Redesigning a minibinder for a Sorangium sigma factor

The starting design is an 87-residue minibinder that lays three helices against a largely helical target, the RNA polymerase sigma subunit from Sorangium (possibly just one domain of it). All structures and binding effects here are computed estimates, untested by experiment.

Target sequence: MPTLARFPAEKRSDASLVAGVAAGEREAMAVIWDRYSGLVRGVLYGALGPDTSLEDLVQEVFLSLIQGAARIQDGQALRGYLATIAARQGALEIRKRKIRRWVGLSPSGELPERALERVDFEHREVLRALHRVLDRLSTRRRMAFVLRHVQGLDMLETAAALGVSESTLRRELESARELLRKAREPALQEFLSQREGLWP

Starting design: DRRRRRRRRRRRLLENYERRQSRVRENIRENSGSMSEAELAVILIINAMIAYYGWRGADNDDDDSEFDRNYRRFQRRYDRRFGRRRR

Predicted complex (target, then binder):
Amino acid sequence: MPTLARFPAEKRSDASLVAGVAAGEREAMAVIWDRYSGLVRGVLYGALGPDTSLEDLVQEVFLSLIQGAARIQDGQALRGYLATIAARQGALEIRKRKIRRWVGLSPSGELPERALERVDFEHREVLRALHRVLDRLSTRRRMAFVLRHVQGLDMLETAAALGVSESTLRRELESARELLRKAREPALQEFLSQREGLWP
Amino acid sequence: DRRRRRRRRRRRLLENYERRQSRVRENIRENSGSMSEAELAVILIINAMIAYYGWRGADNDDDDSEFDRNYRRFQRRYDRRFGRRRR
Repeated sequence: MPTLARFPAEKRSDASLVAGVAAGEREAMAVIWDRYSGLVRGVLYGALGPDTSLEDLVQEVFLSLIQGAARIQDGQALRGYLATIAARQGALEIRKRKIRRWVGLSPSGELPERALERVDFEHREVLRALHRVLDRLSTRRRMAFVLRHVQGLDMLETAAALGVSESTLRRELESARELLRKAREPALQEFLSQREGLWP
Repeated sequence: DRRRRRRRRRRRLLENYERRQSRVRENIRENSGSMSEAELAVILIINAMIAYYGWRGADNDDDDSEFDRNYRRFQRRYDRRFGRRRR
């Protein structure tokens, strides 16, 4: 056994963490939040865009996880379970607001400029280009693309999270990729040209 | 101890960020033959945005980040909903 393990013993499996959450262990909950809040945020972002209530919804997803923790006896299912809760919460929020389009910008003058103040000028243009492209996708197509290609869920996990058949998911993904392939946004191309090390 | 716990969490967040970036890079490499430049850009930008909310708190000023404040708000909500169920 190597005496100098590269990572601390805190590298607990998802199964161990879920058991800890079910037992009220605060450290397990903190690790799950750190490990998976990015996944949850990405799903909700796919549904709602840069929404001012996004963080509140992230918190609700994790509260829902805790209420159902006993159902998660297989640690391999934790990622899919969280994605499902997040997708469901996003869909409910859209229905409640009666919003059909993903809107990339500006809820009424809250604080987008303060959040953007720390972002370089070039990154603002990239974000606007991203939002223009994503706004052309339906919500389900956007979420499918994010779950499958950004979050790395497989086809079964993605279909389950969205509540659709695999054949429906395949068509939605094909449609999303076709729309993205046709997008012509110079800011996105410039972003890629500057990102050495991210290219295969 | 608050400071030690904060440092440990920041290290954990950085490790999770690096692990996530490796997974994204590997996934892109495996799908590179079928992926357009626009698709690639979208994937990378969304991944960076997700990391911005999570990682920035670990690498920012000495002040608690928005990420840390959001987690503490979650902890208070958790305690309010579940911390009293024995009473």

The binder's second helix rests on a hydrophobic target surface that includes Leu130, Phe145, Val150 and Phe191. Its first helix forms salt bridges to target Asp34, and its third covers target Trp33, Gln59 and Ile66. Every substitution is in the binder. Each variant is built on the running best and compared with it, and is carried forward only if it ranks higher.

Q: What comes of changing isoleucine 45 to methionine, isoleucine 50 to asparagine and arginine 73 to tyrosine?

A: Predicted binding is greatly reduced. Ile45 originally touches target Val126, Leu130 and Phe191, Ile50 covers target Gly38 and Gly42, and Arg73 meets target Gln59. Burying a polar asparagine may be costly, but the variant cannot be placed reliably enough to tell.

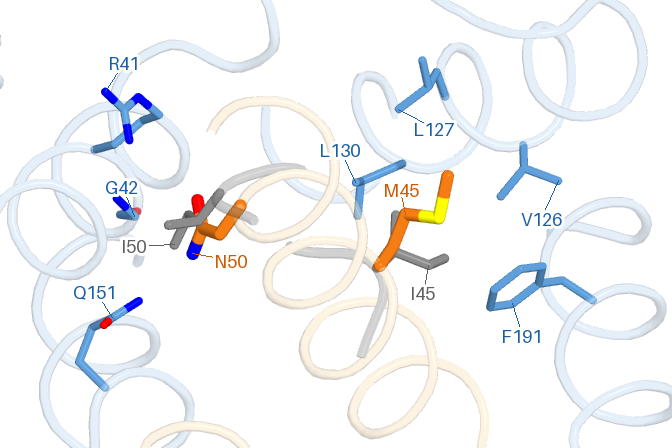
Isoleucine 45 to methionine and isoleucine 50 to asparagine near target Gly42, Leu130 and Phe191, with old side chains gray, new ones orange and target residues blue. These views use one predicted model apiece and draw its polar contacts as dashes; the text goes by what most predictions agree on, which may be fewer bonds.

Q: What about arginine 20 to methionine, methionine 49 to phenylalanine and arginine 73 to glutamine?

A: This variant ranks lower. Met20 cannot keep the hydrogen bond to target Gln151, and Phe49 retains target Leu127 but loses Tyr45. These losses may outweigh Gln73's new hydrogen bond to target Gln59.

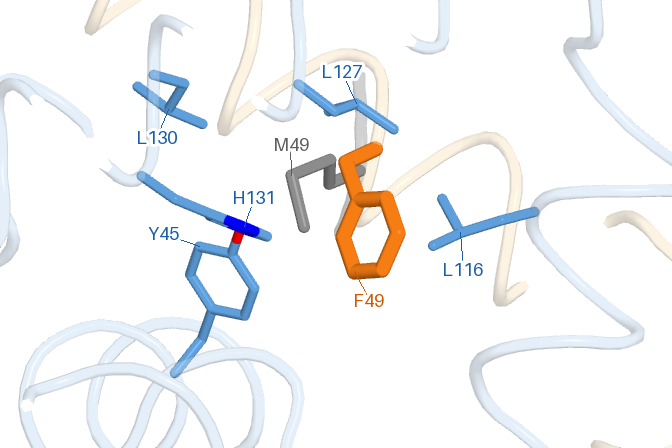
Methionine 49 to phenylalanine, with target Tyr45, Leu127 and Leu130.

Q: How do arginine 12 to leucine, arginine 20 to phenylalanine, aspartate 79 to asparagine and arginine 81 to leucine fare?

A: They give a much poorer predicted binder, with no dependable placement. The original residues form salt bridges to target Glu10, Asp34, Arg26 and Glu60 and a hydrogen bond to Gln151. Removing their charges together plausibly loosens both outer helices.

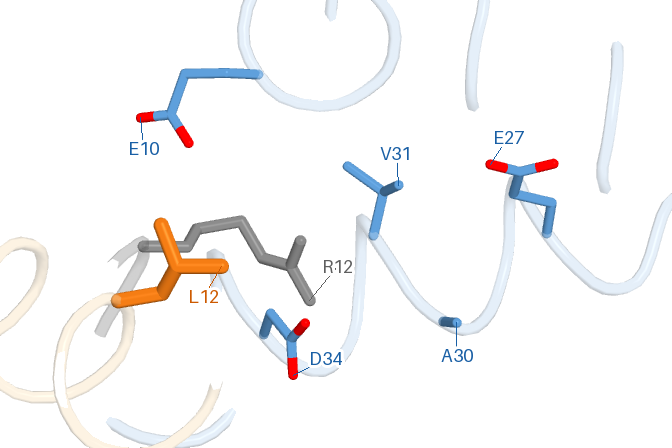
Arginine 12 to leucine, with target Glu10 and Asp34.

Q: What follows from glutamate 15 to alanine, glutamate 39 to glycine, arginine 56 to phenylalanine and phenylalanine 82 to leucine?

A: The set is predicted to be deleterious. The binder shifts, and none of the new residues holds a steady contact. Gone are Glu39's salt bridge to target Arg177, Arg56's contact with target Arg118 and Phe82's with target Ile66 and Gln67. Glycine may also destabilize the helix.

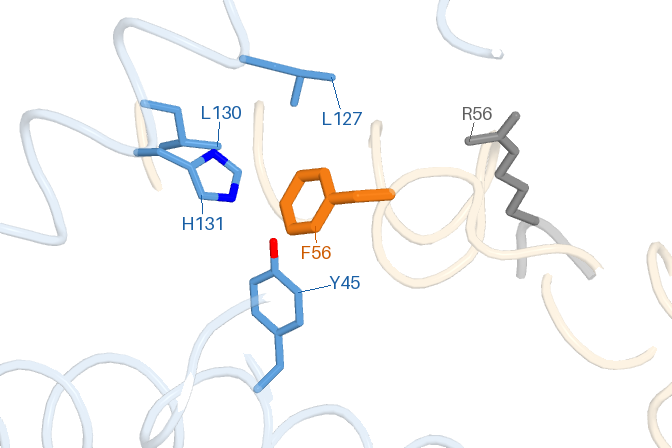
Arginine 56 to phenylalanine, with target Tyr45 and Leu127 and the old binder overlaid on the new pose.

Q: What about arginine 20 to phenylalanine, leucine 40 to proline and phenylalanine 67 to tyrosine?

A: The variant ranks far lower and yields no trustworthy pose. Leu40 normally lies against target Leu192 and Trp199, and Phe67 against target Trp33. Helix-breaking proline is a likely culprit, though it is not tested alone.

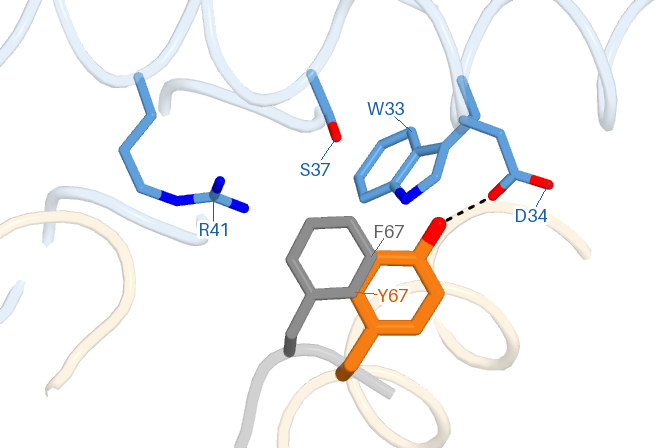
Phenylalanine 67 to tyrosine, with target Trp33 and Ser37.

Q: What do asparagine 16 to aspartate, arginine 19 to lysine, aspartate 61 to serine and arginine 77 to threonine do?

A: Predicted binding is reduced. Arg77 hydrogen-bonds to target Gln59 and pairs with target Glu60, whereas the short, neutral Thr77 reaches only target Leu63. That loss probably matters, since the other substituted positions hardly engage the target.

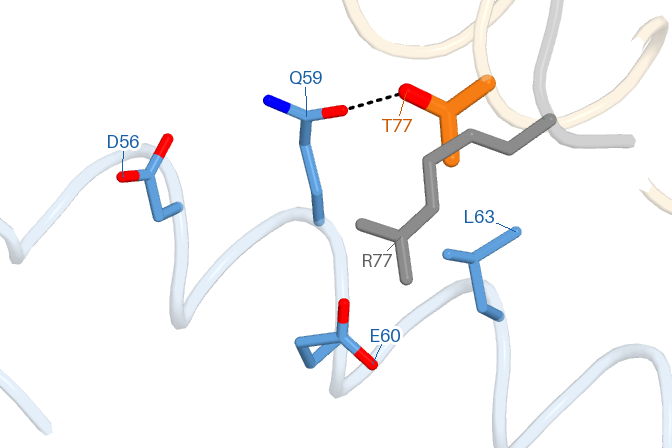
Arginine 77 to threonine, with target Gln59, Glu60 and Leu63.

Q: How do alanine 41 to phenylalanine, isoleucine 50 to methionine and arginine 73 to glutamine fare?

A: A weaker binder is expected. Gln73 adds a hydrogen bond to target Gln59, but the binder moves. Position 41 keeps target Leu192 while losing Leu188, and position 50 leaves target Gly38 and Gly42 for Val150. The ring at 41 may be too bulky.

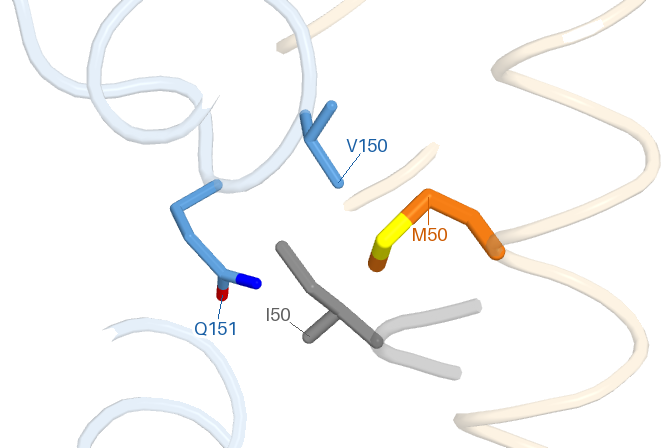
Isoleucine 50 to methionine, with target Val150 and Gln151 and the old binder overlaid on the new pose.

Q: What about methionine 35 to phenylalanine, isoleucine 45 to alanine, isoleucine 46 to methionine and glycine 57 to leucine?

A: Predicted binding is improved, and all four enter the running best. Where Met35 only grazes target Arg177, Phe35 lies against both it and target His149. Met46 keeps target Leu130 and Val150 and adds Tyr45, Trp102 and Leu134, while Ala45 gives up target Val126. Leu57 newly reaches target Arg41 and Glu55. Fuller packing probably helps, though no single substitution can take the credit.

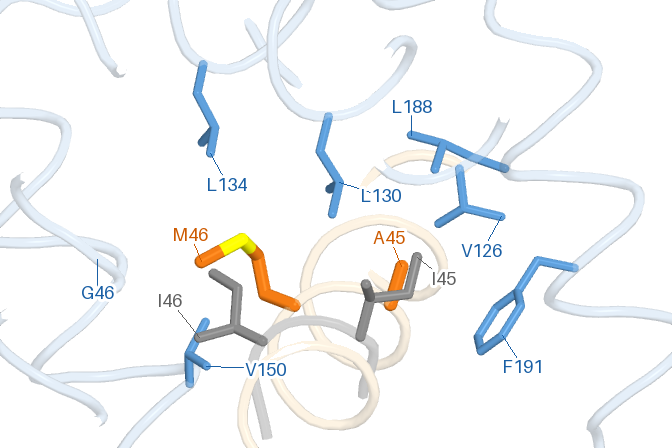
Isoleucine 46 to methionine and isoleucine 45 to alanine, with target Leu130, Leu134, Val150 and Phe191.

Q: What follows from tyrosine 17 to methionine, arginine 23 to phenylalanine, alanine 38 to glycine and arginine 73 to histidine?

A: The result is a poorer predicted binder. Phe23 removes a positive charge near target Arg79 but forfeits a hydrogen bond to the backbone of target Gly152. Gly38 loses alanine's contact with target Arg181. His73's hydrogen bond to target Gln59 apparently cannot compensate.

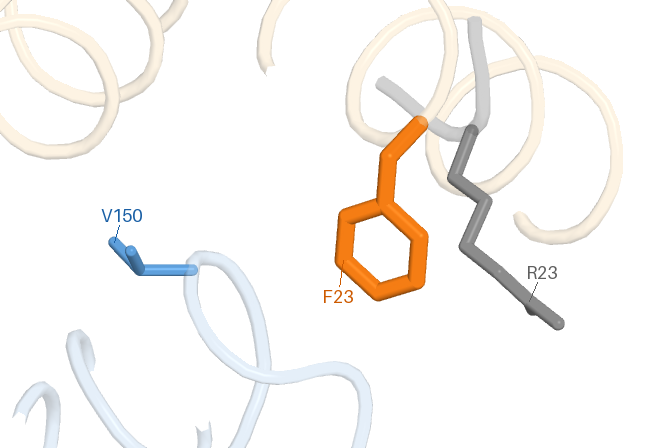
Arginine 23 to phenylalanine, with target Val150 and the old binder overlaid on the new pose.

Q: What do tyrosine 17 to phenylalanine, asparagine 47 to valine, leucine 57 to phenylalanine and glutamate 66 to proline do?

A: Together they rank lower. Position 57 trades target Arg41 and Glu55 for Arg118, while the others make little contact before or after. The trade may be unfavorable, or Pro66 may disturb the third helix.

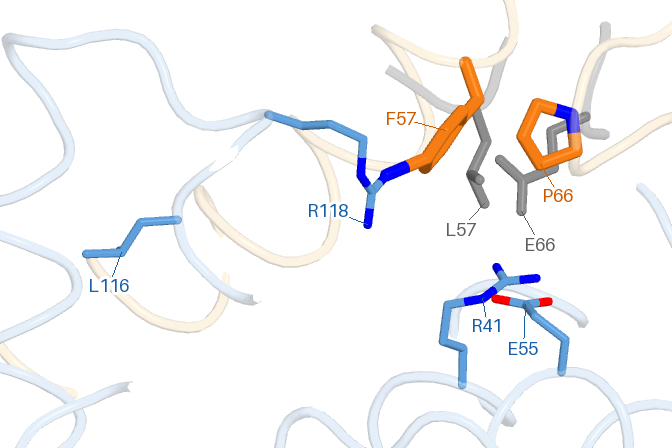
Leucine 57 to phenylalanine and glutamate 66 to proline, with target Arg41, Glu55 and Arg118.

Q: What about phenylalanine 35 to leucine, asparagine 47 to histidine and tyrosine 78 to arginine?

A: These are predicted to be deleterious. His47 gains a hydrogen bond to the backbone of target Val150, but Leu35 loses target His149 and only skims Arg177, and Arg78 leaves target Met29 and Ile66. Both patches seem to suit aromatic rings.

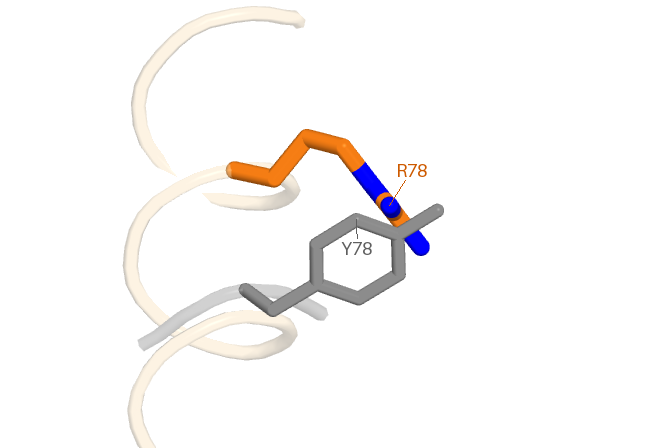
Tyrosine 78 to arginine, with the old binder overlaid on the new pose and no target residue near enough to draw.

Q: How do asparagine 27 to tyrosine, alanine 41 to tryptophan, arginine 56 to glutamine and arginine 81 to asparagine fare?

A: Predicted binding is sharply reduced. Ala41 nestles against target Leu188 and Leu192, whereas Trp41 finds no stable contact, again suggesting little room there. Asn81 also loses most of arginine's contact with target Leu63.

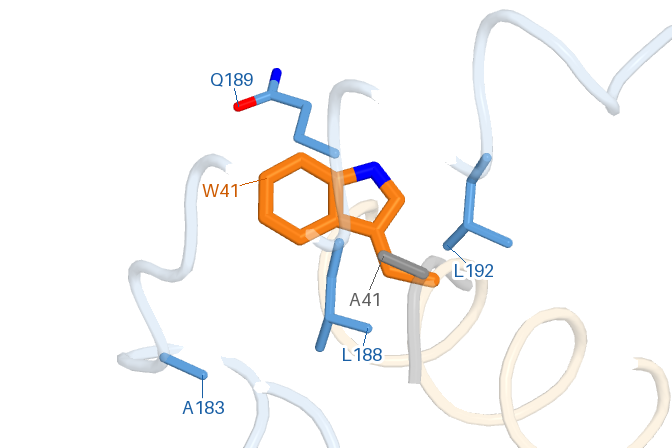
Alanine 41 to tryptophan, with target Leu188 and Leu192.

Q: What follows from glutamine 21 to glutamate, alanine 48 to glutamate and asparagine 60 to proline?

A: The variant ranks higher and becomes the running best. Ala48 touches target Phe191 and Trp199. Glu48 keeps the former, hydrogen-bonds to target His123 and forms a salt bridge with target Arg195. These links may contribute, but indirect effects of Glu21 and Pro60, which lack steady contacts, remain possible.

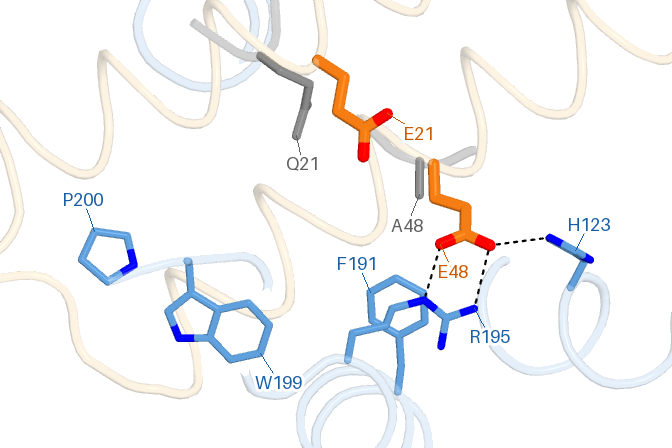
Alanine 48 to glutamate and glutamine 21 to glutamate, with target His123, Phe191, Arg195 and Pro200.

Q: What do asparagine 31 to aspartate, glutamate 48 to methionine and arginine 87 to lysine do?

A: A stronger binder is expected, so all three are kept. Asn31 merely brushes target Arg148, while Asp31 pairs with its positive charge and hydrogen-bonds to target His149. Met48 stays on target Phe191 without glutamate's polar links, suggesting those are dispensable here. Position 87 remains unengaged.

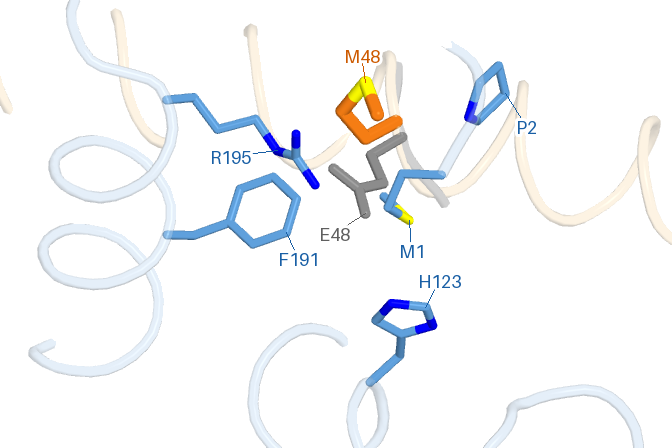
Glutamate 48 to methionine, with target His123, Phe191 and Arg195.

Q: What about asparagine 16 to glutamine, asparagine 47 to threonine and arginine 86 to phenylalanine?

A: Predicted binding is reduced. Gln16 gains a hydrogen bond to the backbone of target Asp34, and Phe86 finds new contacts around target Arg26 and Met29. Thr47, however, lacks the hydrogen bond that Asn47 now makes to the backbone of target Val150. These mixed changes do not clearly explain the result.

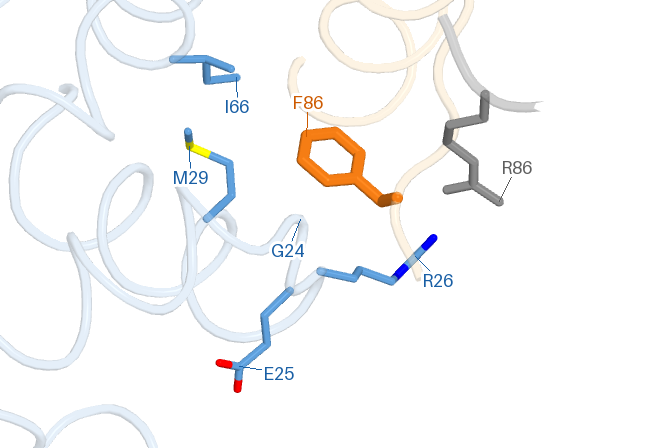
Arginine 86 to phenylalanine, with target Gly24, Arg26 and Met29 and the old binder overlaid on the new pose.

Q: How do asparagine 16 to glutamine, methionine 49 to alanine and glutamine 75 to glutamate fare?

A: They rank lower. Met49 spans target His123, Val126 and Leu130, while Ala49 touches only target Tyr45. The smaller side chain probably leaves a gap, at a cost that Gln16's hydrogen bond to target Asp34 does not repay.

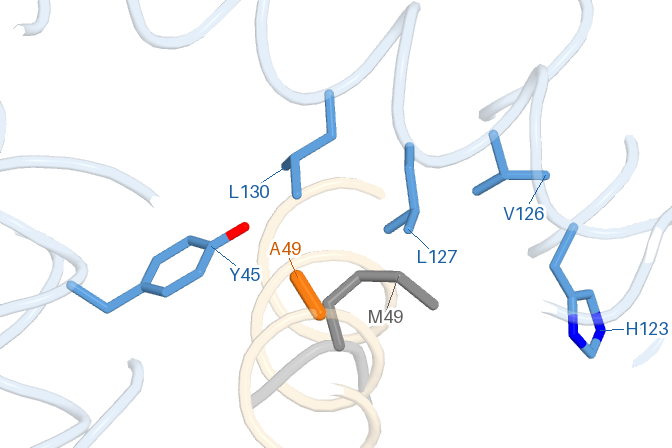
Methionine 49 to alanine, with target Tyr45, His123, Val126 and Leu130.

Q: What follows from glutamate 18 to arginine, serine 34 to asparagine and phenylalanine 35 to asparagine?

A: This is a poorer predicted binder. Position 34 loses its backbone hydrogen bond to target Arg177, and the small, polar Asn35 cannot replace the ring's packing against target His149 and Arg177. Position 18 stays out of contact, so the loop is the likelier cause.

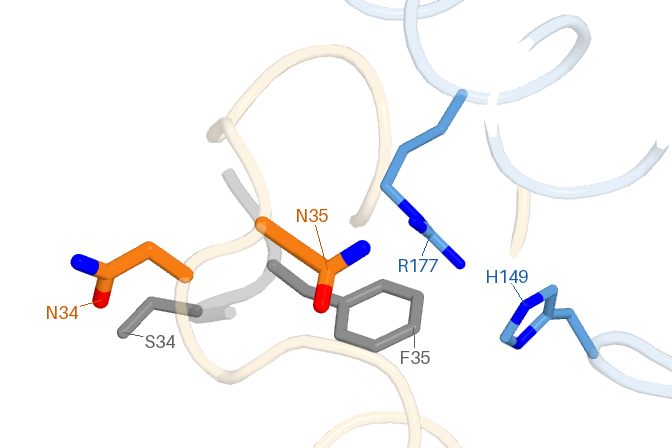
Phenylalanine 35 to asparagine and serine 34 to asparagine, with target His149 and Arg177.

Q: What do glutamate 39 to phenylalanine, isoleucine 50 to valine and phenylalanine 67 to histidine do?

A: Predicted binding is essentially unchanged, and the running best stands. Phe39 exchanges salt bridges to target Arg177 and Arg181 for contact with target Phe145 and His149. Val50 keeps target Tyr45 but loses Gly42, and His67 hydrogen-bonds to target Trp33 instead of packing against it. Gains and losses may cancel.

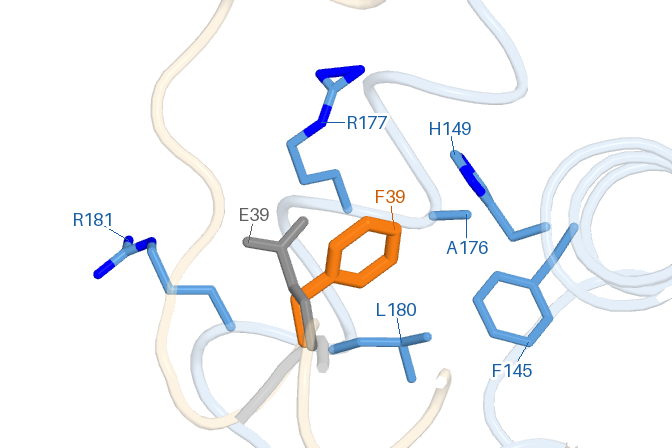
Glutamate 39 to phenylalanine, with target Phe145, His149, Arg177 and Arg181.

The best design overall is: DRRRRRRRRRRRLLENYERRESRVRENIREDSGSFSEAELAVILAMNMMIAYYGWRLADPDDDDSEFDRNYRRFQRRYDRRFGRRRK

It ranks far above the start and has a confidently modeled interface. It carries Glu21, Asp31, Phe35, Ala45, Met46, Met48, Leu57, Pro60 and Lys87.

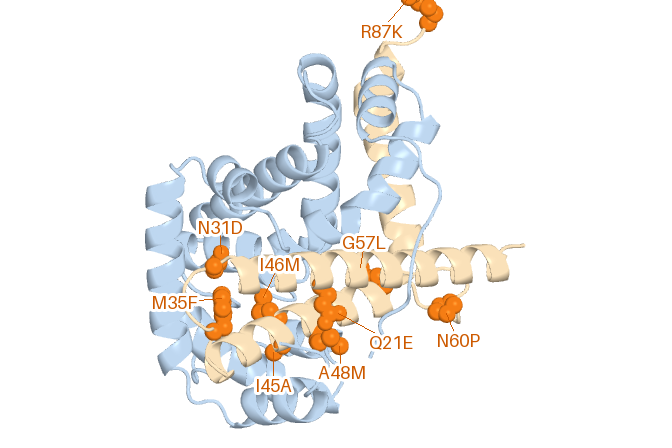
The final complex, with the target pale blue, the binder pale orange and side chains that differ from the start as orange spheres.

Because substitutions come in groups, each position's preference is an inference. The predictions favor a largely hydrophobic second helix, with flexible Met46 and Met49 around target Leu130, small residues at 41 and 45, and a branched nonpolar residue at 50 against target Tyr45. Binder position 48 accepts glutamate or methionine, and 39 appears to tolerate glutamate or phenylalanine. In the preceding loop, the models favor an aromatic ring at 35 against target His149 and Arg177, and an acid at 31 beside target Arg148.

On the outer helices, they favor keeping binder Phe67, Tyr78 and Phe82, which surround the unvaried Phe74 on the target's Trp33 and Ile66 surface, along with the polar contacts of binder Arg12, Arg23, Arg77 and Asp79. They disfavor bulky rings at 41, smaller side chains at 35 or 49, proline or glycine introduced into the helices, and stripping several salt bridges from the outer helices at once.